# Reading a nanobody interface, one substitution at a time

The surface at stake is a mostly helical face of a small protein, together with the loops beside it. It mixes greasy side chains with charged ones of both signs, so a binder has to fill hydrophobic ground and also place its charges with care. The protein is the Transcriptional repressor PaaX-like central Cas2-like domain-containing protein from Parcubacteria group, and the sequence shown may be one domain of it.

Target sequence: MIVISYDIPVAFNKERNILRDMLRTLGLYMVHRSVWVGKVVLPERFVIDLNKLGVMDYVEILEVTKNGTLKTKN

The binder is a nanobody, a single antibody domain that reaches its target mainly through three loops, CDR1, CDR2 and CDR3.

Starting binder sequence: QVQLQESGGGLVQPGGSLRLSCIASGRTSSIRSMGWFRQVPGKERTFVSGIFLLYGMPYYVNSVKGRFTISRDRAKNTVYLQMNSLKPEDTAVYYCAAREPGKGYKYWGQGTQVTVSS

Computed backbone of the complex, before any changes:
Amino acid sequence: MIVISYDIPVAFNKERNILRDMLRTLGLYMVHRSVWVGKVVLPERFVIDLNKLGVMDYVEILEVTKNGTLKTKN
Amino acid sequence: QVQLQESGGGLVQPGGSLRLSCIASGRTSSIRSMGWFRQVPGKERTFVSGIFLLYGMPYYVNSVKGRFTISRDRAKNTVYLQMNSLKPEDTAVYYCAAREPGKGYKYWGQGTQVTVSS
């Protein structure tokens, strides 16, 4: 299971909305404001596109293992 | 409000190819992304490929990258999944899905069986 959270500045509001559509396209769903989850293997292309948006530094990607351990996917 | 109809499934040998089609009808102007999911009996439905239509951003699960290609015919409101180099582990029911702005995948097709076996 993947958890994605972000804290994107208002100056990048357009990029945040694009990120939300990217997350929804992958089948992720929002469980809390700026917190998304899903049982999907995050594609490498997603990280490339996130970096191209210029908001990578504001996004945290965590993997939850079946025993509940979180791992950062930077 | 949006109806999806899949076609193109079938039985093929390993290494073979199939092209799945998904025709959208109804209020198709509201569709923001389309995608393909697959389900093996006794397991949950999993993401295969999706496309964010506004920017043409295609995504693939790693196990199909380089073998499957998602594409769209804008004039026909149709999304395709070209499946090449098929493997037995690709055997599943494939579902087309669509989503509206601000929402997750809401509209689903009936599913089409893909069986890869020698």
């Amino acid at each position: 299971m993947i958890v994605i959270s972000y804290d994107i500045p208002v100056a990048f509001n357009k990029e945040r909305n694009i990120l939300r559509d990217m997350l929804r396209t992958l089948g992720l769903y929002m469980v809390h404001r700026s917190v998304w989850v899903g049982k999907v293997v995050l594609p490498e292309r997603f990280v490339i596109d996130l970096n191209k948006l210029g908001v990578m530094d504001y996004v945290e990607i965590l993997e939850v293992t079946k025993n509940g351990t979180l791992k950062t996917k930077n | 409000q949006v109806q999806l109809q899949e076609s193109g499934g079938g039985l093929v040998q390993p290494g073979g190819s199939l092209r799945l089609s998904c025709i959208a009808s109804g209020r198709t102007s509201s569709i923001r992304s389309m995608g393909w999911f697959r389900q093996v009996p006794g397991k949950e439905r999993t993401f295969v490929s999706g496309i964010f239509l506004l920017y043409g951003m295609p995504y693939y699960v790693n196990s199909v990258k380089g073998r499957f290609t998602i594409s769209r015919d804008r004039a026909k409101n149709t999304v395709y999944l070209q499946m090449n180099s098929l493997k037995p582990e690709d055997t599943a029911v494939y579902y087309c899905a669509a989503r509206e702005p601000g929402k997750g995948y809401k509209y689903w097709g009936q599913g089409t069986q893909v069986t890869v076996s020698s």

Residues are numbered sequentially along each chain as shown, not by an antibody scheme. Structures and binding changes alike are computed predictions, and no experiment confirms them.

In the starting model, CDR1 places binder Arg32 in a salt bridge with target Asp21 and binder Ser33 in a hydrogen bond with target Thr25. In CDR2, Phe52, Tyr55, Met57 and Tyr59 cover target residues from Ile18 to Asp49. In CDR3, Arg99 and Tyr105 meet the stretch from Asp21 to Gly27. Each round below changes the working design, meaning the best one so far.

## Round 1: I51H + M57F

Both positions are in CDR2. Binder Ile51 only grazes target Thr25, while binder Met57 packs against target Met22. Would the I51H + M57F variant hurt the binder's grip on the target?

Result: Yes, it is predicted to weaken binding, and the working design stays as it is. The model places neither new side chain reliably, so the contacts cannot explain the drop. Histidine is more polar than isoleucine and phenylalanine is more rigid than methionine; either change may disturb the fit, and the pair does not show which matters.

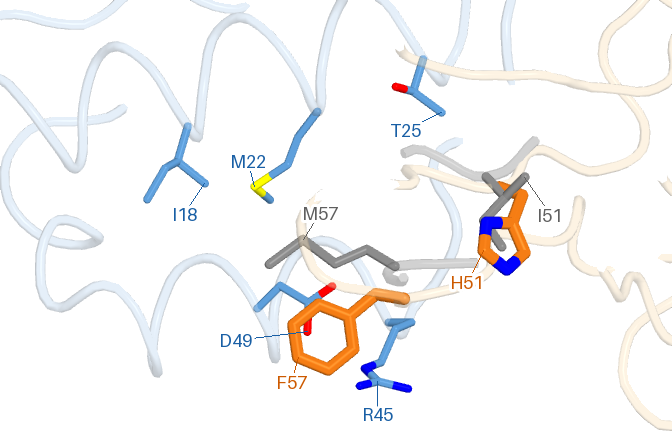
Close-up of I51H + M57F, with the old side chains in gray, the new ones in orange and target residues including Met22, Thr25 and Asp49 in blue. Dashes in these pictures mark polar contacts in a single prediction; some don't hold up in repeat predictions, and the text doesn't count them.

## Round 2: G102E

Binder Gly102 is in CDR3, where it has only slight contact with target Arg24. With respect to the target, is the G102E variant predicted to be an improvement on the working design?

Result: Yes, a predicted improvement, and G102E is carried forward. Glu102 still makes only light contact with Arg24, while binder Arg32 now also packs against target Asp21. A likely reason is charge: the substitution brings a negative side chain near a positive one, and opposite charges attract even without close contact.

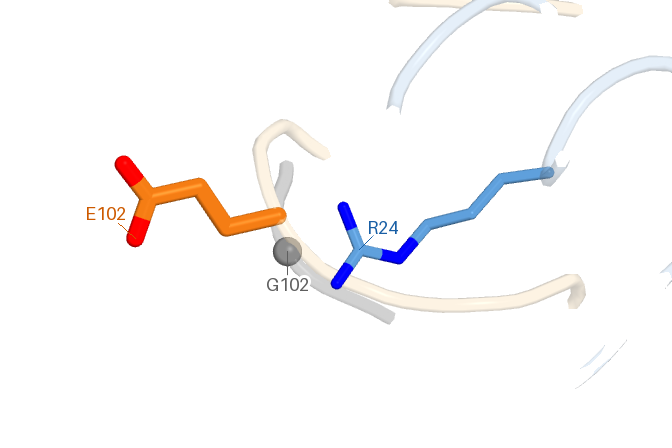
Close-up of G102E beside target Arg24.

## Round 3: Y55R + Y105F

Binder Tyr55, in CDR2, packs on target Ile18. Binder Tyr105, in CDR3, packs on target Thr25 and Gly27, and its side chain hydrogen-bonds to the backbone of Thr25. What is the binding verdict on Y55R + Y105F?

Result: Unfavorable: much weaker binding is predicted, and the working design is unchanged. Neither new residue has a trustworthy position in the model. One plausible reason is that arginine puts a charge where tyrosine met a greasy isoleucine, while phenylalanine lacks the hydroxyl of tyrosine. The two effects cannot be separated here.

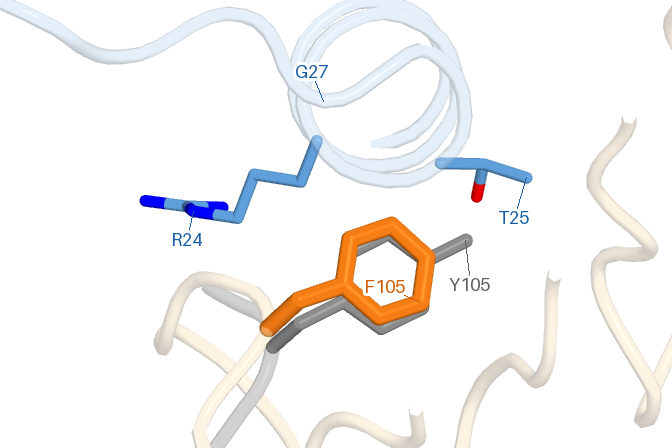
Close-up of Y105F, one of the two substitutions, with target Arg24, Thr25 and Gly27.

## Round 4: F52L + K103E

Binder Phe52, in CDR2, packs on target Asp21 and Thr25. Binder Lys103, in CDR3, lies at the edge of target Arg24 with little contact. Predict the direction in which F52L + K103E shifts affinity for the target.

Result: Upward; affinity is expected to rise, and both substitutions join the working design. Leu52 packs on Asp21 and Met22, and binder Tyr59 adds packing on Met22. Glu103 touches Arg24 no more than lysine did, but it probably replaces a like charge with an opposite one. Since the two arrive together, neither can claim the gain.

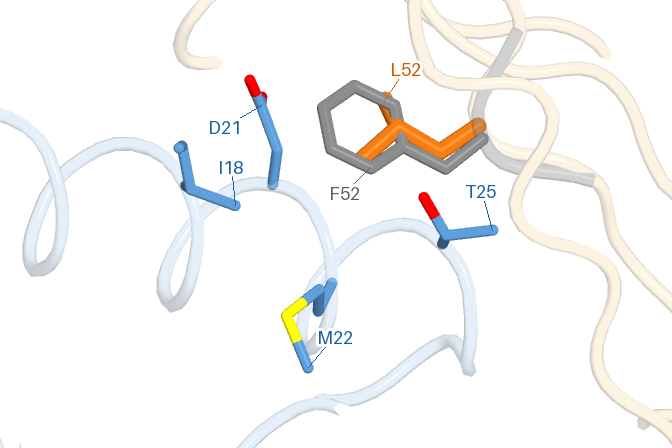
Close-up of F52L with target Ile18, Asp21, Met22 and Thr25.

## Round 5: S33R + I51F

Binder Ser33, in CDR1, packs on target Thr25 and hydrogen-bonds to it. Binder Ile51, in CDR2, brushes the same threonine. Determine whether the S33R + I51F variant retains, exceeds or falls short of the binding of the working design.

Result: It falls far short in the prediction, so the working design stands. No dependable placement emerges for either new side chain. Both are bulkier than the residues they replace, and a likely problem is that they do not fit a place where a small serine sits close to Thr25.

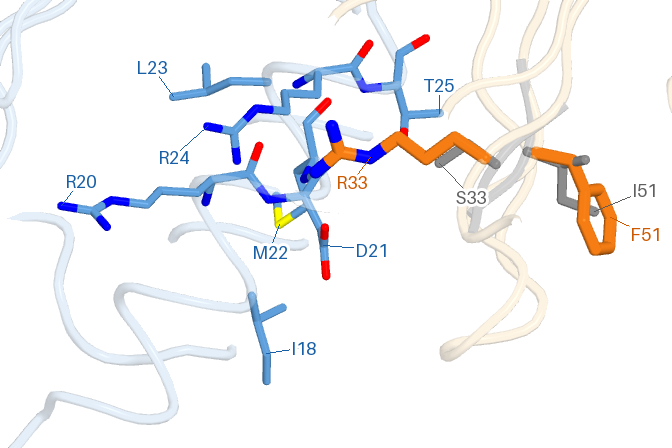
Close-up of S33R + I51F, the variant laid onto the earlier design's pose, with target residues including Asp21, Arg24 and Thr25.

## Round 6: M57I

Binder Met57, in CDR2, packs on target Met22, and this time it changes alone. Does M57I hurt the binder's grip on the target?

Result: Yes, weaker binding is predicted, and methionine stays. Ile57 loses the packing on Met22 and makes only faint contact with target Arg45 and Asp49. Isoleucine is greasy too, but it is shorter and branched, so it probably cannot reach the ground that the longer, flexible methionine covers.

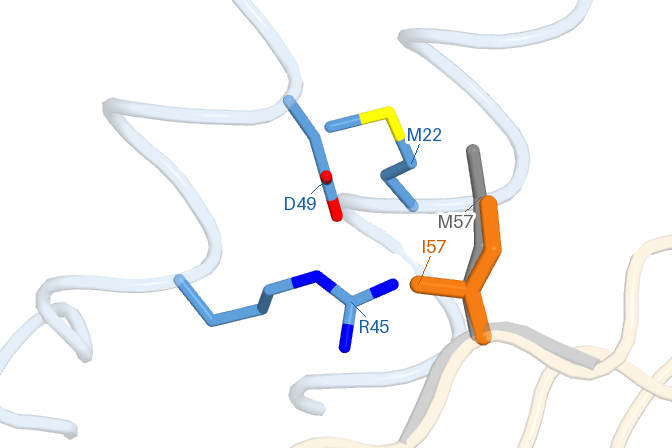
Close-up of M57I with target Met22, Arg45 and Asp49.

## Round 7: L52S

Binder Leu52, which entered CDR2 in Round 4, packs on target Asp21 and Met22. Is the L52S variant predicted to be better than the working design?

Result: No, a step backward is predicted, and leucine is kept. Ser52 forms a hydrogen bond with Asp21, and binder Tyr55 now packs on that aspartate, but binder Arg32 no longer does. The contact with Met22 is gone. One new polar bond likely does not repay the loss of greasy surface beside a methionine.

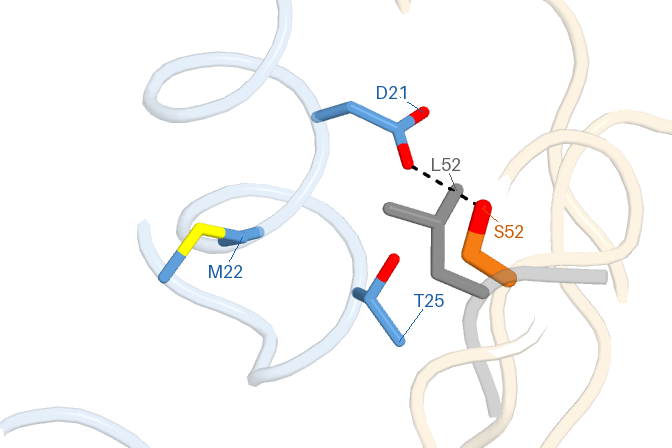
Close-up of L52S with target Asp21, Met22 and Thr25.

## Round 8: R32D + Y55A

Binder Arg32, in CDR1, packs on target Asp21 and forms a salt bridge with it. Binder Tyr55, in CDR2, packs on target Ile18. What is the binding verdict on R32D + Y55A?

Result: Unfavorable: binding is predicted to be much weaker, and the working design holds. The model gives no reliable position for either replacement. Asp32 would set a negative charge against the negative Asp21, and Ala55 offers far less surface than tyrosine. Either could plausibly do harm, and the pairing leaves their shares unknown.

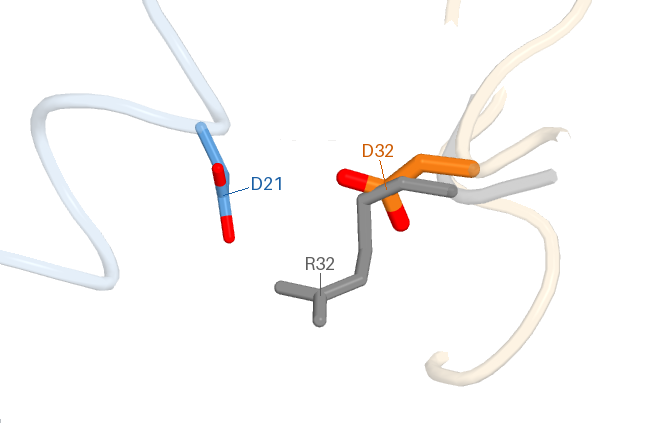
Close-up of R32D facing target Asp21.

## Round 9: L52P + Y105F

Binder Leu52, in CDR2, packs on target Asp21 and Met22. Binder Tyr105, in CDR3, packs on target Thr25 and Gly27, and its side chain bonds to the backbone of Thr25. In which direction does L52P + Y105F shift affinity?

Result: Downward; a large drop in affinity is predicted, and neither substitution is kept. Phe105 still packs on Thr25 and Gly27 but loses the hydrogen bond, while Pro52 only skims Thr25. Framework residue Phe37 gains packing on Gly27, yet binder Arg32, Ser33 and Tyr55 lose their packing on Asp21, Thr25 and Ile18. Rigid proline may disturb the loop, though the pair does not isolate it.

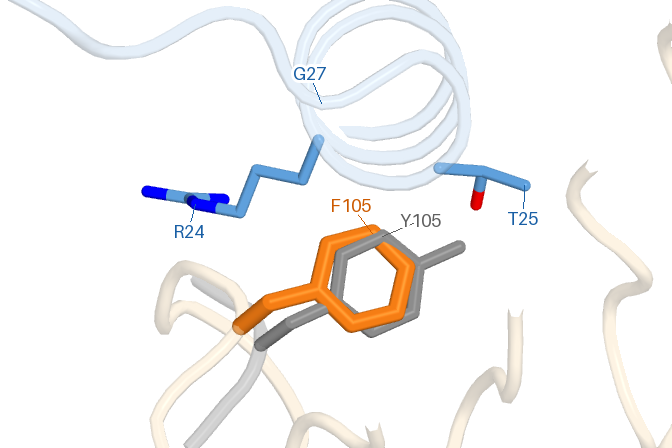
Close-up of Y105F, one of the two substitutions, with target Arg24, Thr25 and Gly27.

## Round 10: S33G

Binder Ser33, in CDR1, packs on target Thr25 and hydrogen-bonds to it. It now changes by itself. Does S33G retain, exceed or fall short of the binding of the working design?

Result: It falls far short, according to the prediction, and serine remains. Gly33 keeps no stable contact with the target. Binder Arg99 picks up hydrogen bonds to Thr25 and to the backbone of Asp21, but these do not rescue the ranking. Glycine has no side chain to replace the lost contact, which is probably part of the cost.

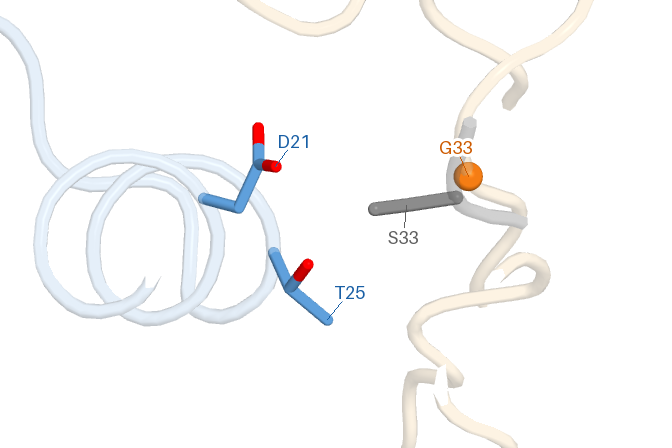
Close-up of S33G with target Asp21 and Thr25.

## Round 11: L52P + Y55H

Both residues are in CDR2: binder Leu52 packs on target Asp21 and Met22, and binder Tyr55 packs on target Ile18. Would L52P + Y55H loosen the binder's hold?

Result: Yes, it is predicted to weaken binding greatly, and the working design stays. Pro52 makes only slight contact with Asp21 and Thr25, and His55 finds no lasting partner. Packing by binder Arg32 on Asp21 and by Ser33 on Thr25 also disappears. The likely cost is lost greasy contact with Met22 and Ile18, shared between the two changes in unknown measure.

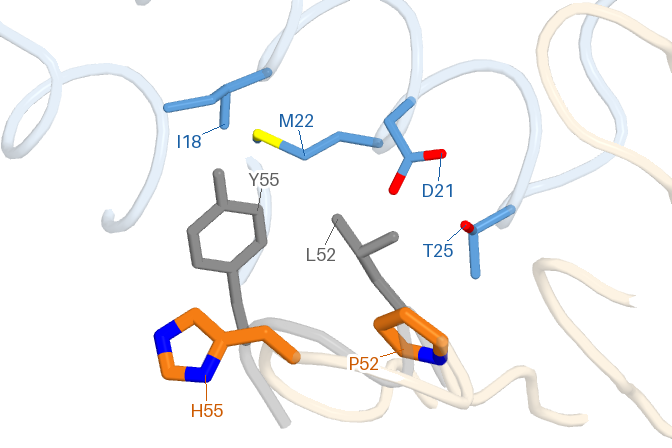
Close-up of L52P + Y55H with target Ile18, Asp21, Met22 and Thr25.

## Round 12: R99S

Binder Arg99, in CDR3, forms a salt bridge with target Asp21. It also packs on target Arg24, although the two carry the same charge. Is R99S predicted to be an improvement on the working design?

Result: No, the prediction is a step backward, and arginine stays for now. Ser99 makes only marginal contact with Arg24, though binder Tyr59 gains packing on Thr25. Serine relieves the clash of like charges, but it is small, and the surface it leaves uncovered probably costs more.

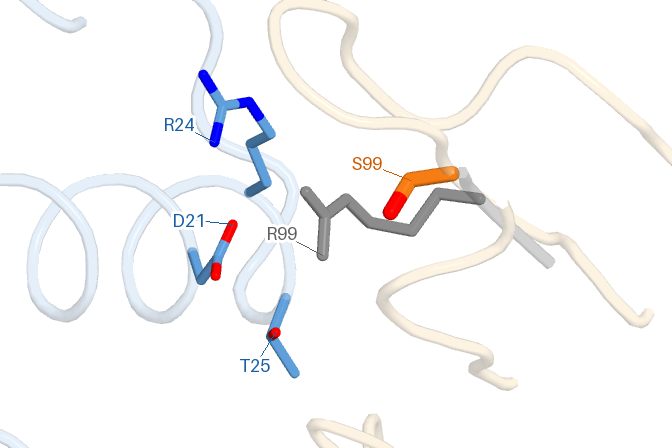
Close-up of R99S with target Asp21, Arg24 and Thr25.

## Round 13: Y59K + R99N

Binder Tyr59, in CDR2, has the widest reach in the interface: it packs on target Met22, Leu26, Pro43, Arg45 and Phe46 and hydrogen-bonds to Asp49. Binder Arg99, in CDR3, pairs with target Asp21 and packs on Arg24. What is the verdict on Y59K + R99N?

Result: Unfavorable: much weaker binding is predicted, and the working design is untouched. Neither new side chain settles into a pose worth interpreting. Lysine lacks the aromatic ring of tyrosine and brings a positive charge towards Arg45, a plausible reason for trouble, but R99N may contribute as well.

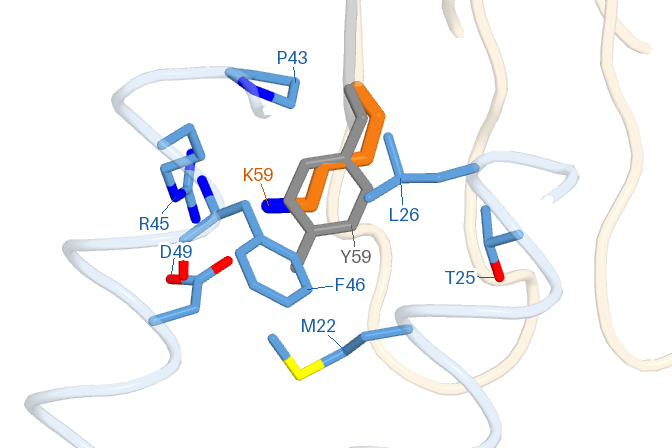
Close-up of Y59K, the variant laid onto the earlier design's pose, with target residues including Met22, Phe46 and Asp49.

## Round 14: R32Q + Y59V

Binder Arg32, in CDR1, packs on target Asp21 and forms a salt bridge with it. Binder Tyr59, in CDR2, spans target Met22 to Asp49 as described in the previous round. Predict the direction in which R32Q + Y59V moves affinity.

Result: Downward; affinity is predicted to fall sharply, and both original residues remain. The modelled positions are too uncertain to compare contacts. Glutamine has no charge to pair with Asp21, and valine is much smaller than tyrosine and cannot hydrogen-bond through its side chain. Both losses may count.

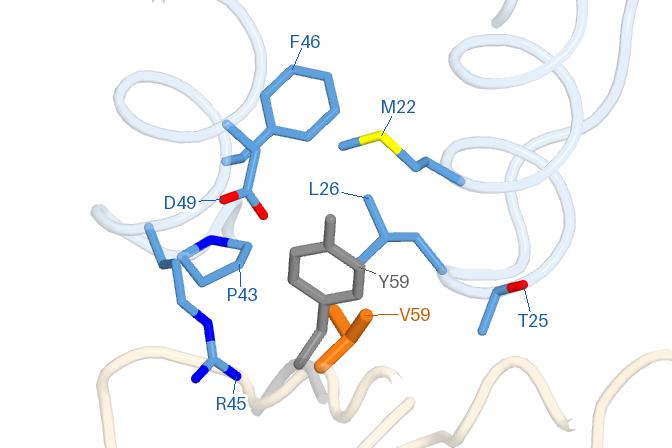
Close-up of Y59V, one of the two substitutions, with target residues including Leu26, Pro43 and Phe46.

## Round 15: G50L

Binder Gly50, in CDR2, has no side chain and scarcely meets target Thr25. Determine how the G50L variant compares with the working design: does it retain, exceed or fall short of its binding?

Result: It falls far short in the prediction, and glycine is kept. The position of Leu50 is not resolved with confidence, so the contacts give no direct explanation. The simplest inference is size: leucine adds bulk where there was none, and may crowd the loop or the target.

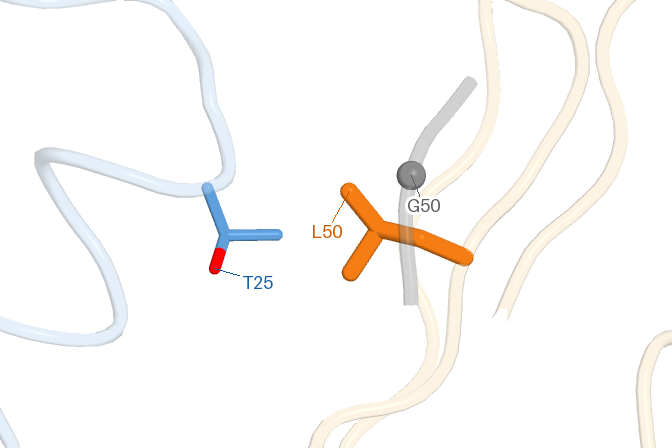
Close-up of G50L beside target Thr25.

## Round 16: S33I + E103D

Binder Ser33, in CDR1, packs on target Thr25 and hydrogen-bonds to it. Binder Glu103, in CDR3, lies near target Arg24 with little contact. Would S33I + E103D hurt the binder's grip?

Result: Yes, a large loss of binding is predicted, and the working design carries on. Neither replacement can be located confidently. Isoleucine is bulkier than serine and cannot make its hydrogen bond, which may explain much of the loss. Aspartate keeps the negative charge on a shorter side chain, and its own effect stays hidden.

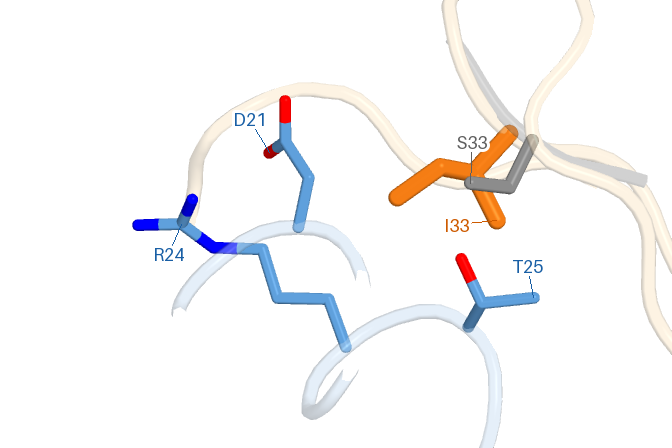
Close-up of S33I, one of the two substitutions, with target Asp21, Arg24 and Thr25.

## Round 17: R32N + Y59V

Binder Arg32, in CDR1, again starts from its salt bridge with target Asp21, and binder Tyr59, in CDR2, from its broad packing and its bond to target Asp49. Is R32N + Y59V predicted to improve on the working design?

Result: No, a large step backward is predicted, and neither substitution is adopted. The model again offers no firm view of the new contacts. Asparagine is neutral and shorter than arginine, so the pairing with Asp21 is probably lost, while valine gives up tyrosine's ring and hydroxyl.

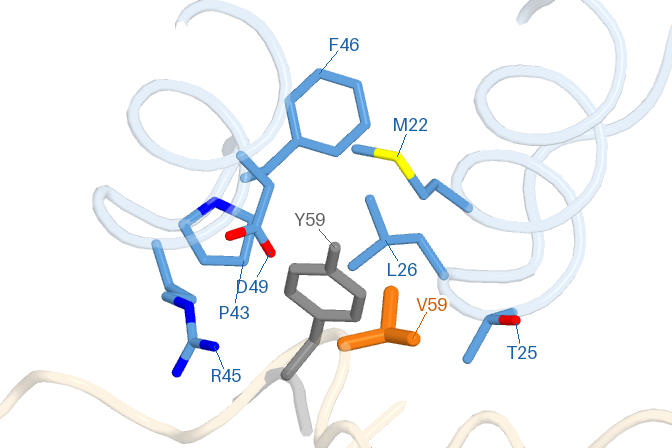
Close-up of Y59V, the variant laid onto the earlier design's pose, with target residues including Met22, Arg45 and Asp49.

## Round 18: P58T + R99F

Binder Pro58, in CDR2, just reaches target Arg45. Binder Arg99, in CDR3, forms a salt bridge with target Asp21 and packs on the like-charged Arg24. What is the binding verdict on P58T + R99F?

Result: Favorable: stronger binding is predicted, and both substitutions enter the working design. Phe99 packs on Arg24 and Thr25, while Thr58 touches Arg45 as lightly as proline did. Binder Phe37 gains packing on Gly27, and Phe47 and Leu52 gain it on Thr25, although the side chain of Tyr105 loses its contacts there. A broad aromatic ring without arginine's charge plausibly suits this spot, but P58T may share the credit.

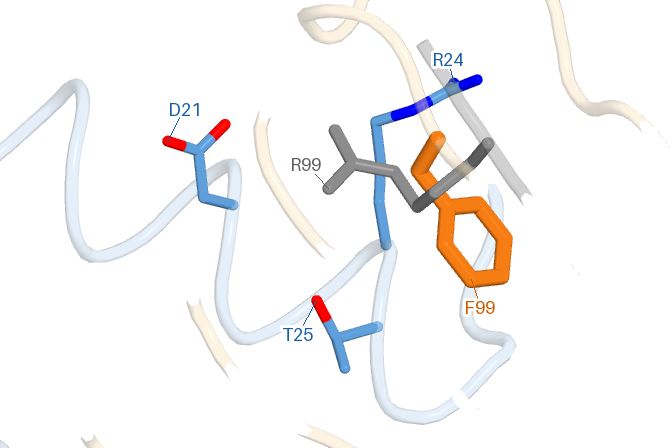
Close-up of R99F with target Asp21, Arg24 and Thr25.

## The final design

The overall best is the working design after Round 18. It carries F52L, P58T, R99F, G102E and K103E, and is predicted to bind far better than the start.

Final binder sequence: QVQLQESGGGLVQPGGSLRLSCIASGRTSSIRSMGWFRQVPGKERTFVSGILLLYGMTYYVNSVKGRFTISRDRAKNTVYLQMNSLKPEDTAVYYCAAFEPEEGYKYWGQGTQVTVSS

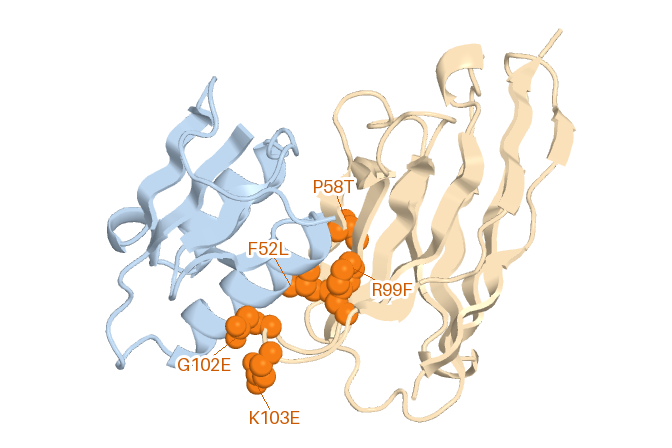
The whole final complex, with the target in pale blue, the binder in pale orange and the side chains that differ from the start as orange spheres.

## What this target wants from a binder

The predictions favor a greasy CDR2 surface. Tyr59 is its broadest contact, and both replacements tried there, lysine and valine, come with large predicted losses, though always alongside another change. Met57 suits target Met22: isoleucine alone does worse. At position 52, leucine serves better than serine, and proline appears only in poor pairs. Tyr55 meets Ile18, and arginine, alanine and histidine all fare badly there, again only in pairs. Gly50 seems to need to stay small.

In CDR1, the predictions favor a positive side chain at position 32 to meet Asp21, although every test of it is paired. Ser33 has firmer support, because glycine alone causes a large predicted loss; arginine and isoleucine do no better in combination.

CDR3 faces Arg24, and there negative or aromatic residues look preferable to positive ones. G102E helps by itself, and in the final model Glu102 also forms a salt bridge with target Arg20. K103E and R99F each arrive with a partner, so their own value is less certain. Serine at position 99 is worse than arginine, which suggests that size matters there as well as charge. Tyr105 is an open question: phenylalanine appears only in losing pairs, yet the final model does without the tyrosine's side-chain contacts.

What the predictions advise against is bulk beside Thr25 at positions 33 and 50, a negative charge facing Asp21, and small or polar side chains where the binder covers Met22.